# Reading a VapC Interface, One Mutation at a Time

The target is Ribonuclease VapC, the toxin half of a bacterial toxin–antitoxin pair and an enzyme that cuts RNA. The binder is a 63-residue minibinder whose two long helices face it. Every structure and every ranking below is computed; none has been measured in a laboratory.

Target sequence: MRALLDVNVLIALLDAAHIHHRAAHHWLAQQSDGWATCPITVNGCLRILSQPGYPGALPIADIAGRLTDATDSRSHAFWPDSLDLLHNNSLDWTKVIGHRQITDVYLLALAVDHDGCFATFDRRIQHKVLHSAREEHLIMIPGR

Starting binder sequence: QKTKEERLREFESYAAYFAEELPGLLRRLERSGSPTYRASIRKDIIYFFRDGLEEYREFKASQ

The two are predicted to dock like this:
Amino acid sequence: MRALLDVNVLIALLDAAHIHHRAAHHWLAQQSDGWATCPITVNGCLRILSQPGYPGALPIADIAGRLTDATDSRSHAFWPDSLDLLHNNSLDWTKVIGHRQITDVYLLALAVDHDGCFATFDRRIQHKVLHSAREEHLIMIPGR
Amino acid sequence: QKTKEERLREFESYAAYFAEELPGLLRRLERSGSPTYRASIRKDIIYFFRDGLEEYREFKASQ
């Protein structure tokens, strides 16, 4: 399955000094089906890496250039925002118990819609929030 | 926990992954761009080599 990468995974891949940098590349090297981004994960990655307090921060144009170059790859797919969570018959809103889970629910739903998985370092949801999701659709990447 | 065979496969997968990424990184390093952009690419290349050595050391430790 192609993996939609969470913002925390994209940051780890792009920042060589990140504590999960090696773990992100190690995990991605094992994936034969490639990886994906979407508008939410691209925007999130750009915003975090451009924060003035981010260690070793680059100019925004340089961060955008790095992400552009990374996504210009045969292994990469871009997935546009195609889902309306408010009209998703698979979503069980009673299982969404925290405001910080909402983006992860969307990202999981988008990945399932593409027959892919959602990969993150920080699992904040269970796959059962979506009736159409199985355990293999939500991947926690092990830290190294 | 991981077998010797699994560790070898992980090392080989990492080596193949790096071999596929490196030509693109080298092209970007030699193209025009800001000094900070080029420095970030150079750092990535260095860490790819260092991470490759760590993958190999973990395979050796599994023997």

The site on the target is mostly helical. One stretch runs from H21 to Q30, another from D62 to A70, and A16 sits in a nearby loop. It mixes positive residues (R22, R66), negative ones (D62, D69) and a patch of H25, L28 and A29. In the starting model, binder helix 1 lies along H25 to Q30 and reaches D69, while helix 2 runs from D62 past R66 and A16 to R22.

Each step mutates the parent, meaning the best design so far. "Ranks better" or "ranks worse" always means predicted binding compared with that parent. Try to guess each answer before reading it.

## Helix 2, from R22 to R66

Q: In the parent, the binder's F48 rests against target H25, and its E54 lies against target R22. What does F48V + E54P do?

A: The double mutant ranks worse, so the parent stays. The model does not place it reliably, so no new contacts can be read. Proline tends to interrupt helices, which may be part of the cost, but this step cannot separate the two mutations.

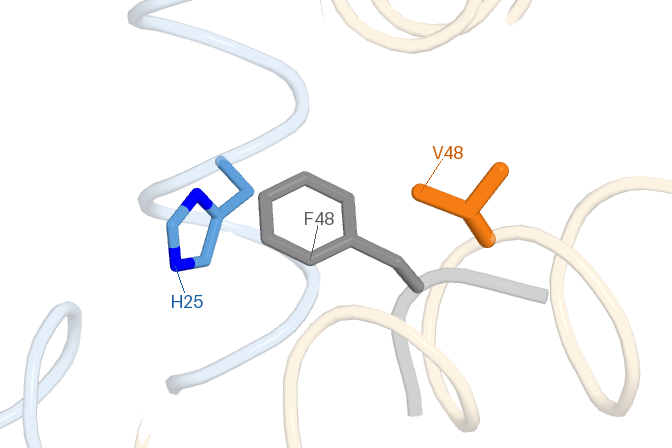
Close-up of F48V laid onto the earlier design's pose, with the old side chain in gray, the new one in orange and target H25 in blue. Throughout, dashed lines are the polar contacts of just the one model drawn; some don't hold up in repeat predictions, and the text doesn't count them.

Q: The binder's D44 forms a salt bridge with target R66. How does D44Y fare?

A: It ranks worse and is not kept. The pose is again too uncertain to show what Y44 touches. A likely reason is charge: tyrosine is neutral and cannot replace the acid's pairing with R66.

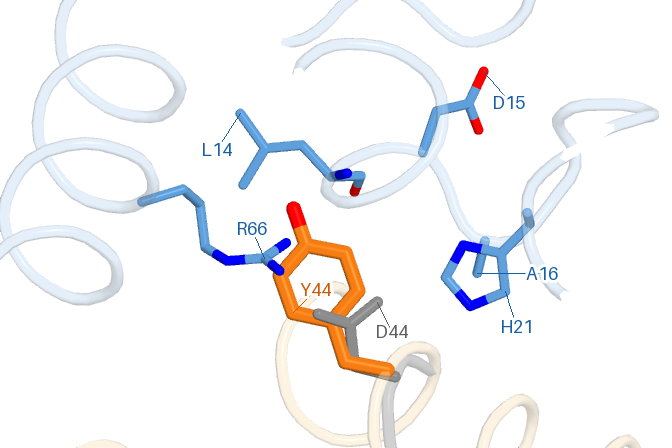
Close-up of D44Y laid onto the earlier design's pose, with target L14, D15, A16, H21 and R66.

## Both helices, at Q30 and D62

Q: On helix 1, the binder's E10 lies against target H26 and Q30. On helix 2, Y37 hydrogen-bonds to D62 through its backbone and to D69, and also lies against D62, G65 and R66. What follows from E10A + Y37H?

A: This pair ranks far worse, and the parent carries on unchanged. No trustworthy pose comes out, so the new contacts are unknown. Alanine is small and uncharged, so A10 probably offers H26 and Q30 less, but the share of blame between the two positions stays open.

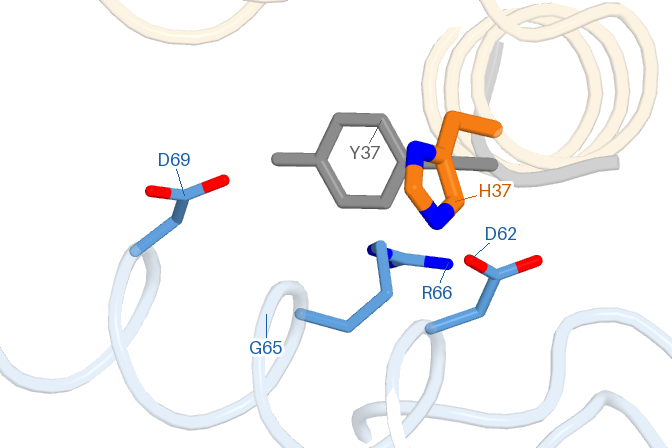
Close-up of Y37H laid onto the earlier design's pose, with target D62, G65, R66 and D69.

## Helix 1, along H25 to Q30

Q: The binder's S13 only grazes target A29 and Q30. Its neighbor Y17 does more, with a hydrogen bond to H25 and contact with H25, L28 and A29. What does S13H + Y17L do?

A: Far worse is the ranking, and neither mutation is carried forward. The model is not sure where this variant sits. Leucine has no polar side-chain group, so it cannot keep the hydrogen bond to H25; that may matter, though S13H changes at the same time.

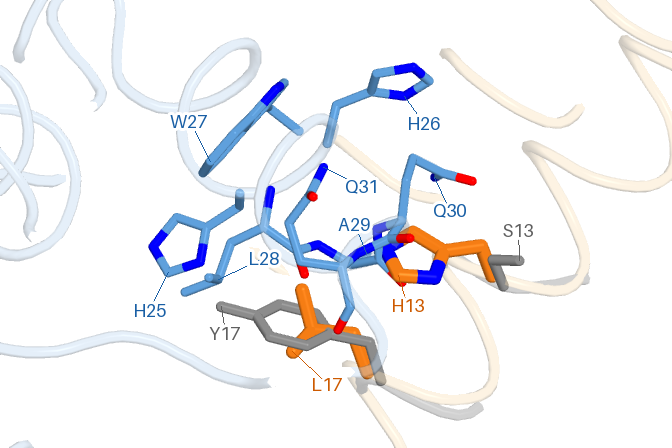
Close-up of Y17L and S13H laid onto the earlier design's pose, with target H25, H26, W27, L28, A29, Q30 and Q31.

Q: S13 is still a light touch on A29 and Q30, and the binder's G24 has no lasting contact with the target. What does S13N + G24K do?

A: It ranks better, and both mutations enter the new parent. N13 now hydrogen-bonds to target Q30 and lies against it, while K24 merely brushes S73. Elsewhere, E10 gains a backbone hydrogen bond to Q30. R28 moves near like-charged R66 and loses its hydrogen bond to the backbone of D69, and the binder's K2 and R7 no longer sit near like-charged R144. Asparagine's polar side chain suits polar Q30, a plausible source of the gain, but G24K is not tested apart from it.

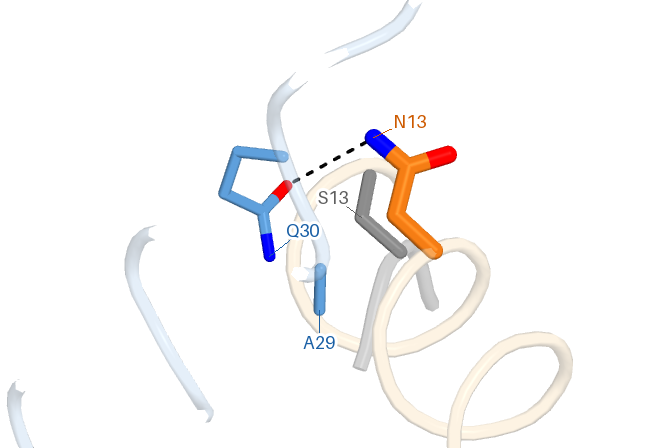
Close-up of S13N, with target A29 and Q30.

Q: Y17 still bonds to H25 and covers H25, L28 and A29. What if Y17N is the only mutation?

A: The single mutant ranks worse, and the parent is kept. N17 holds the hydrogen bond to H25 and touches A29, but its contact with L28 is gone. The binder's Y14 now reaches H25 and N13 reaches A29, which does not make up the difference. Asparagine is smaller and has no ring, so it probably covers this patch less well.

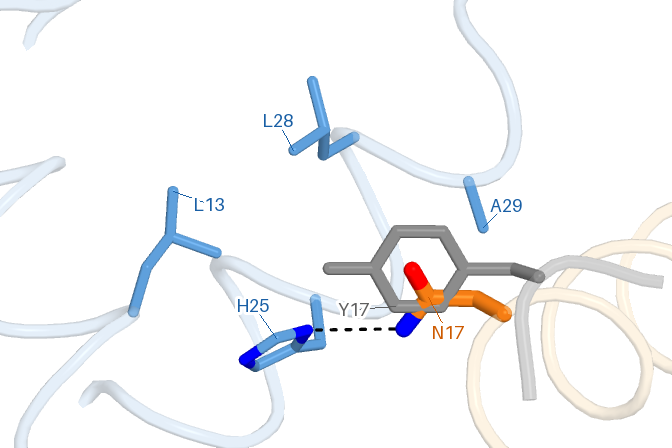
Close-up of Y17N, with target L13, H25, L28 and A29.

Q: E10 lies against target H26 and Q30 and bonds to Q30 through its backbone; Y17 keeps its contacts with H25, L28 and A29. What does E10H + Y17L do?

A: The pair ranks far worse and is dropped. Its pose is unreliable, so contacts offer no explanation. Losing the polar group at position 17 is again a reasonable suspect, but E10H also removes a negative charge.

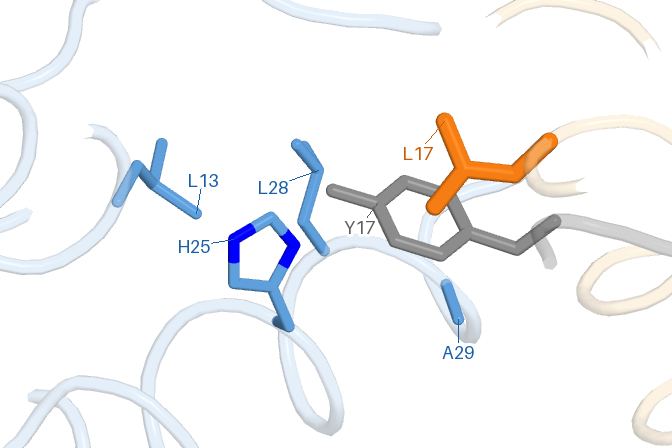
Close-up of Y17L, with target L13, H25, L28 and A29.

Q: The binder's Y14 rests on target A29, and its E20 skims S73. How does Y14L + E20R rank?

A: Worse, so the parent stands. L14 leaves A29 for H26, and R20 finds no lasting partner. There are gains too, including a salt bridge from the binder's D51 to target R22, so the contacts do not clearly explain the result. The loss of an aromatic ring at position 14 may contribute.

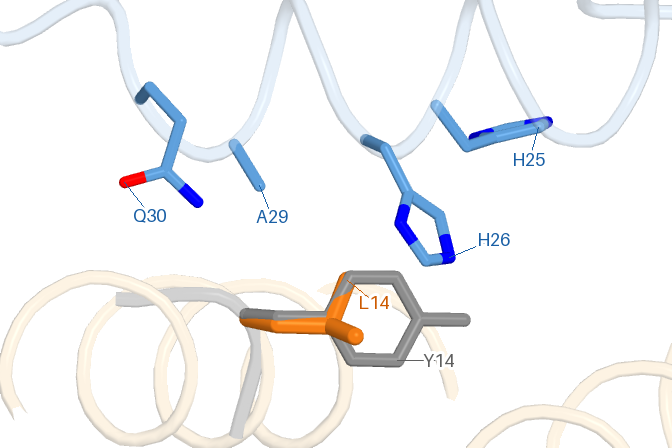
Close-up of Y14L, with target H25, H26, A29 and Q30.

Q: E10 still touches H26 and Q30, with its backbone bond to Q30, and E20 still skims S73. What does E10N + E20M change?

A: It ranks far worse, leaving the parent in place. N10 keeps both its backbone bond to Q30 and its contact there but loses H26, and M20 touches nothing steadily. The larger change is on helix 2, where E54, E55 and E58 all lose their contacts with target R22. Losing those acid–arginine attractions probably hurts, though how either mutation leads to it is unclear.

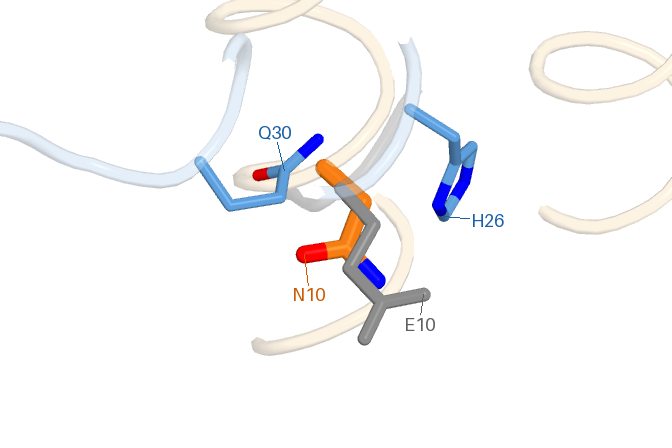
Close-up of E10N, with target H26 and Q30.

Q: Y17 bonds to H25 and covers H25, L28 and A29, while the binder's E58 forms salt bridges with target R22 and R144. What does Y17W + E58Q do?

A: The result ranks worse, and neither mutation survives. W17 still covers H25 and A29 but has lost the hydrogen bond and L28. Q58 makes no steady contact; being neutral, it cannot form a salt bridge, which is a likely part of the loss. New bonds from E20 to S73 and from K24 to the backbone of D69 do not rescue the ranking.

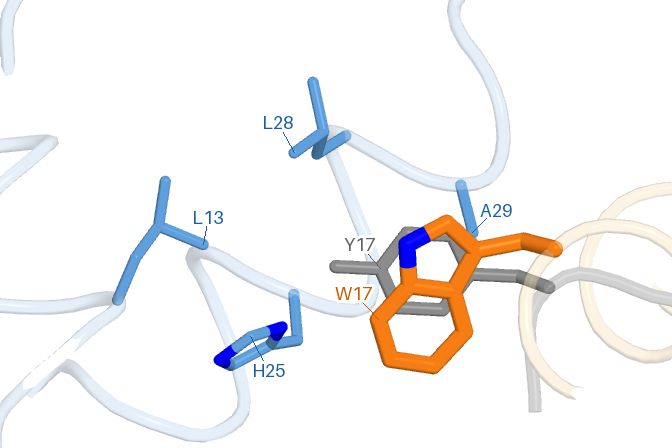
Close-up of Y17W, with target L13, H25, L28 and A29.

Q: What if the same tyrosine, with its bond to H25 and its cover over H25, L28 and A29, becomes histidine: Y17H alone?

A: This one ranks better and becomes the parent. H17 keeps every one of those contacts, and the binder's D44 also comes to rest against target A16. Histidine is both aromatic and polar, which fits the patch, but so is tyrosine. The contacts therefore do not show why histidine is preferred.

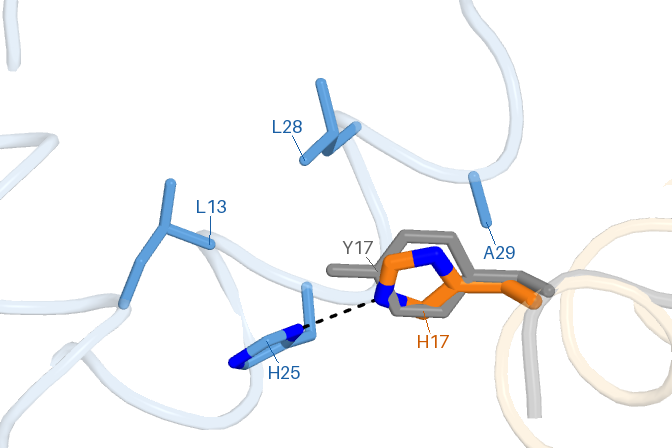
Close-up of Y17H, with target L13, H25, L28 and A29.

## Helix 2, at D62 and A16

Q: In the current parent, Y37 hydrogen-bonds to the backbone of target D62 and lies against D62 and R66, while the binder's Y47 rests on A16. What does Y37R + Y47K do?

A: It ranks far better, and both mutations are carried forward. R37 forms a salt bridge with D62. K47 stays against A16 and adds a hydrogen bond to its backbone. Around them, R31 takes over from R28 the salt bridge with D69, while S40 loses its bond to R66 and F48 its contact with H25. A positive side chain facing negative D62 is a likely benefit, but the two mutations are never separated.

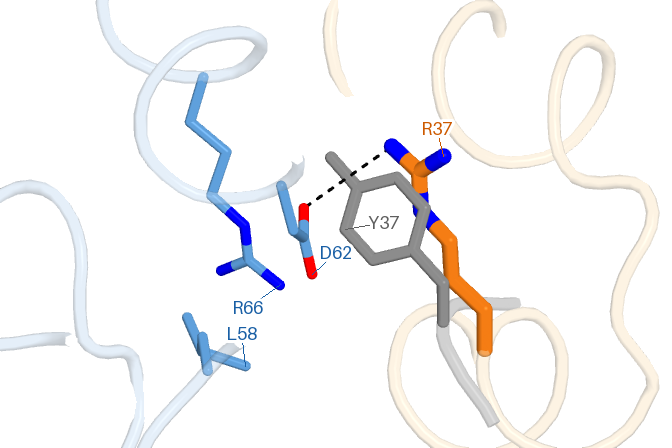
Close-up of Y37R, with target L58, D62 and R66.

## Helix 1, at R66 and D69

Q: The binder's R28 now lies against target R66 despite their like charges, and E54 lies against R22. How does R28F + E54L rank?

A: Worse, and the parent remains. F28 shifts to D69, and L54 still touches R22. K47 loses its bond to the backbone of A16, and E55 loses some contact with R22. An uncharged ring beside negative D69 is probably a poor match, though E54L may also play a part.

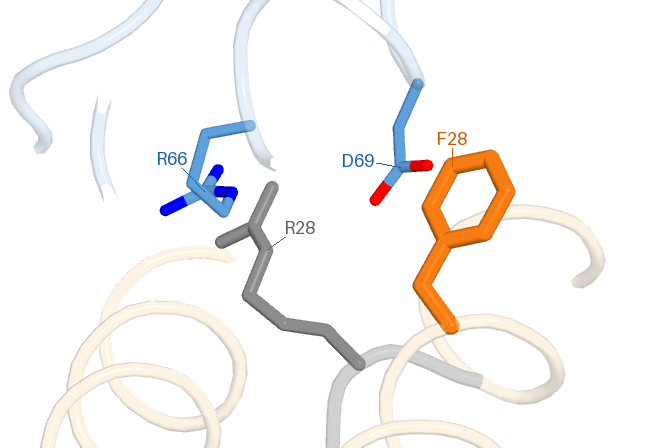
Close-up of R28F, with target R66 and D69.

Q: The binder's R9 just grazes target Q30, and R28 lies against R66. What if the step is R9A + R28K?

A: It ranks far worse and is set aside. A9 grazes Q30 as before. K28 stays near R66 but no longer lies against it, even though the positive charge is kept. The contacts alone do not account for so large a drop.

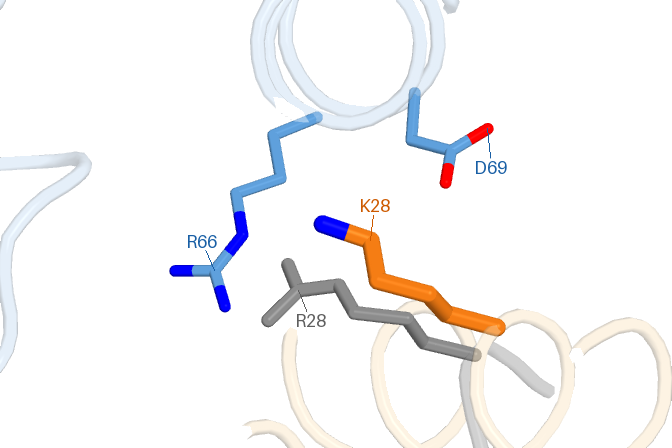
Close-up of R28K, with target R66 and D69.

Q: With R28 still resting on R66, what does R28F do by itself?

A: On its own it still ranks worse, so arginine stays. F28 again turns to D69, R31 loses its salt bridge with D69, and K47 loses its bond to the backbone of A16. The neutral ring cannot supply the positive charge that D69 would attract.

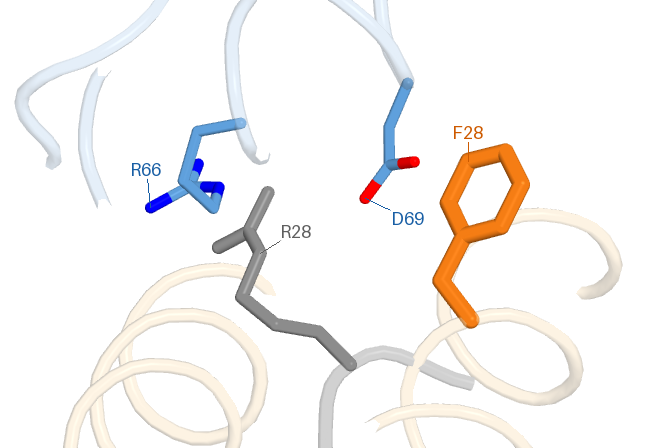
Close-up of R28F, with target R66 and D69.

Q: The binder's K24 brushes target D69 and A70, and R28 lies against R66. What does K24H + R28L do?

A: The pair ranks far worse, and the parent is unchanged. H24 only brushes D69 and D72, and L28 still rests on R66. K47 loses its bond to A16, and E55 loses some contact with R22. Greasy leucine suits this charged region poorly, a possible reason that K24H leaves unproven.

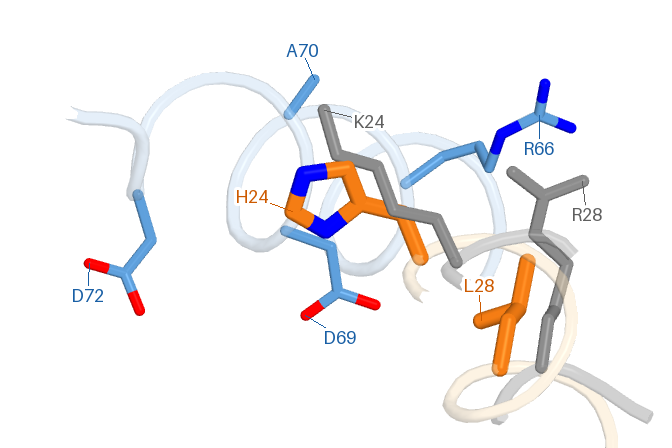
Close-up of R28L and K24H, with target R66, D69, A70 and D72.

## Helix 2, at R22 and H26

Q: The binder's E55 forms a salt bridge with target R22, hydrogen-bonds to H26 and lies against both. What does E55Y do?

A: It ranks far worse and is rejected. Y55 still touches H26, but its contacts with R22 and its bond to H26 are gone. K47 also loses its bond to the backbone of A16. Neutral tyrosine cannot pair with positive R22, the likeliest reason for the drop.

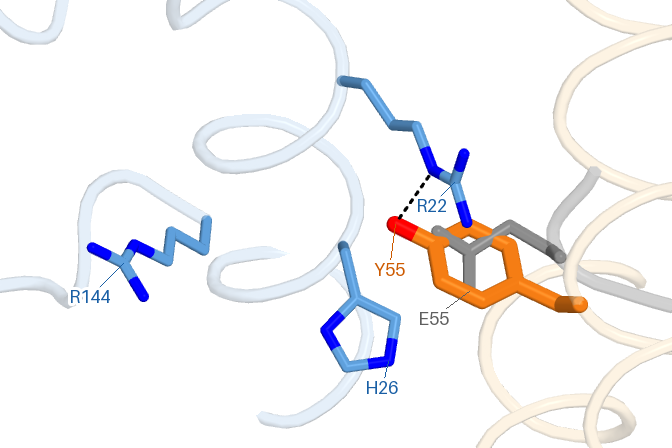
Close-up of E55Y, with target R22, H26 and R144.

## What this target wants from a binder

The overall best design is the parent that carries S13N, G24K, Y17H, Y37R and Y47K. It ranks far better than the start, and the model is confident of its predicted interface.

Final binder sequence: QKTKEERLREFENYAAHFAEELPKLLRRLERSGSPTRRASIRKDIIKFFRDGLEEYREFKASQ

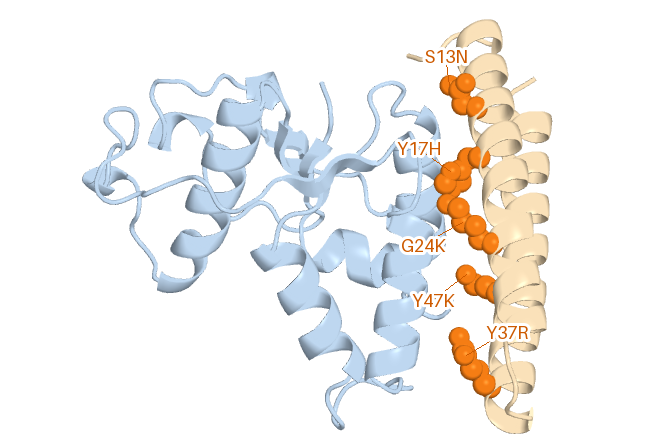
The whole final complex, with the target in pale blue, the binder in pale orange and the side chains that differ from the start as orange spheres.

The predictions favor matching charge along helix 2. Target R22 wants acids: E55 is the clearest case, because changing it alone costs a great deal, and E58 probably helps too. D44 plays the same role for R66. At position 37, arginine facing D62 looks favorable, as does lysine at 47 beside A16, although those two were only tested together.

On helix 1, position 17 wants a side chain that is both aromatic and polar, with histidine ranked above tyrosine. Asparagine alone is too little there, and leucine and tryptophan appear only in pairs that rank worse. N13 suits Q30, and Y14 is best left in place, both with the doubt that comes from paired mutations. Position 28 favors arginine over phenylalanine; lysine and leucine also fare badly there, each with a partner mutation, and the contacts do not fully say why.

What to avoid, then, is neutralizing the acids that face R22 and R66, shrinking the side chain over H25, L28 and A29, or replacing R28.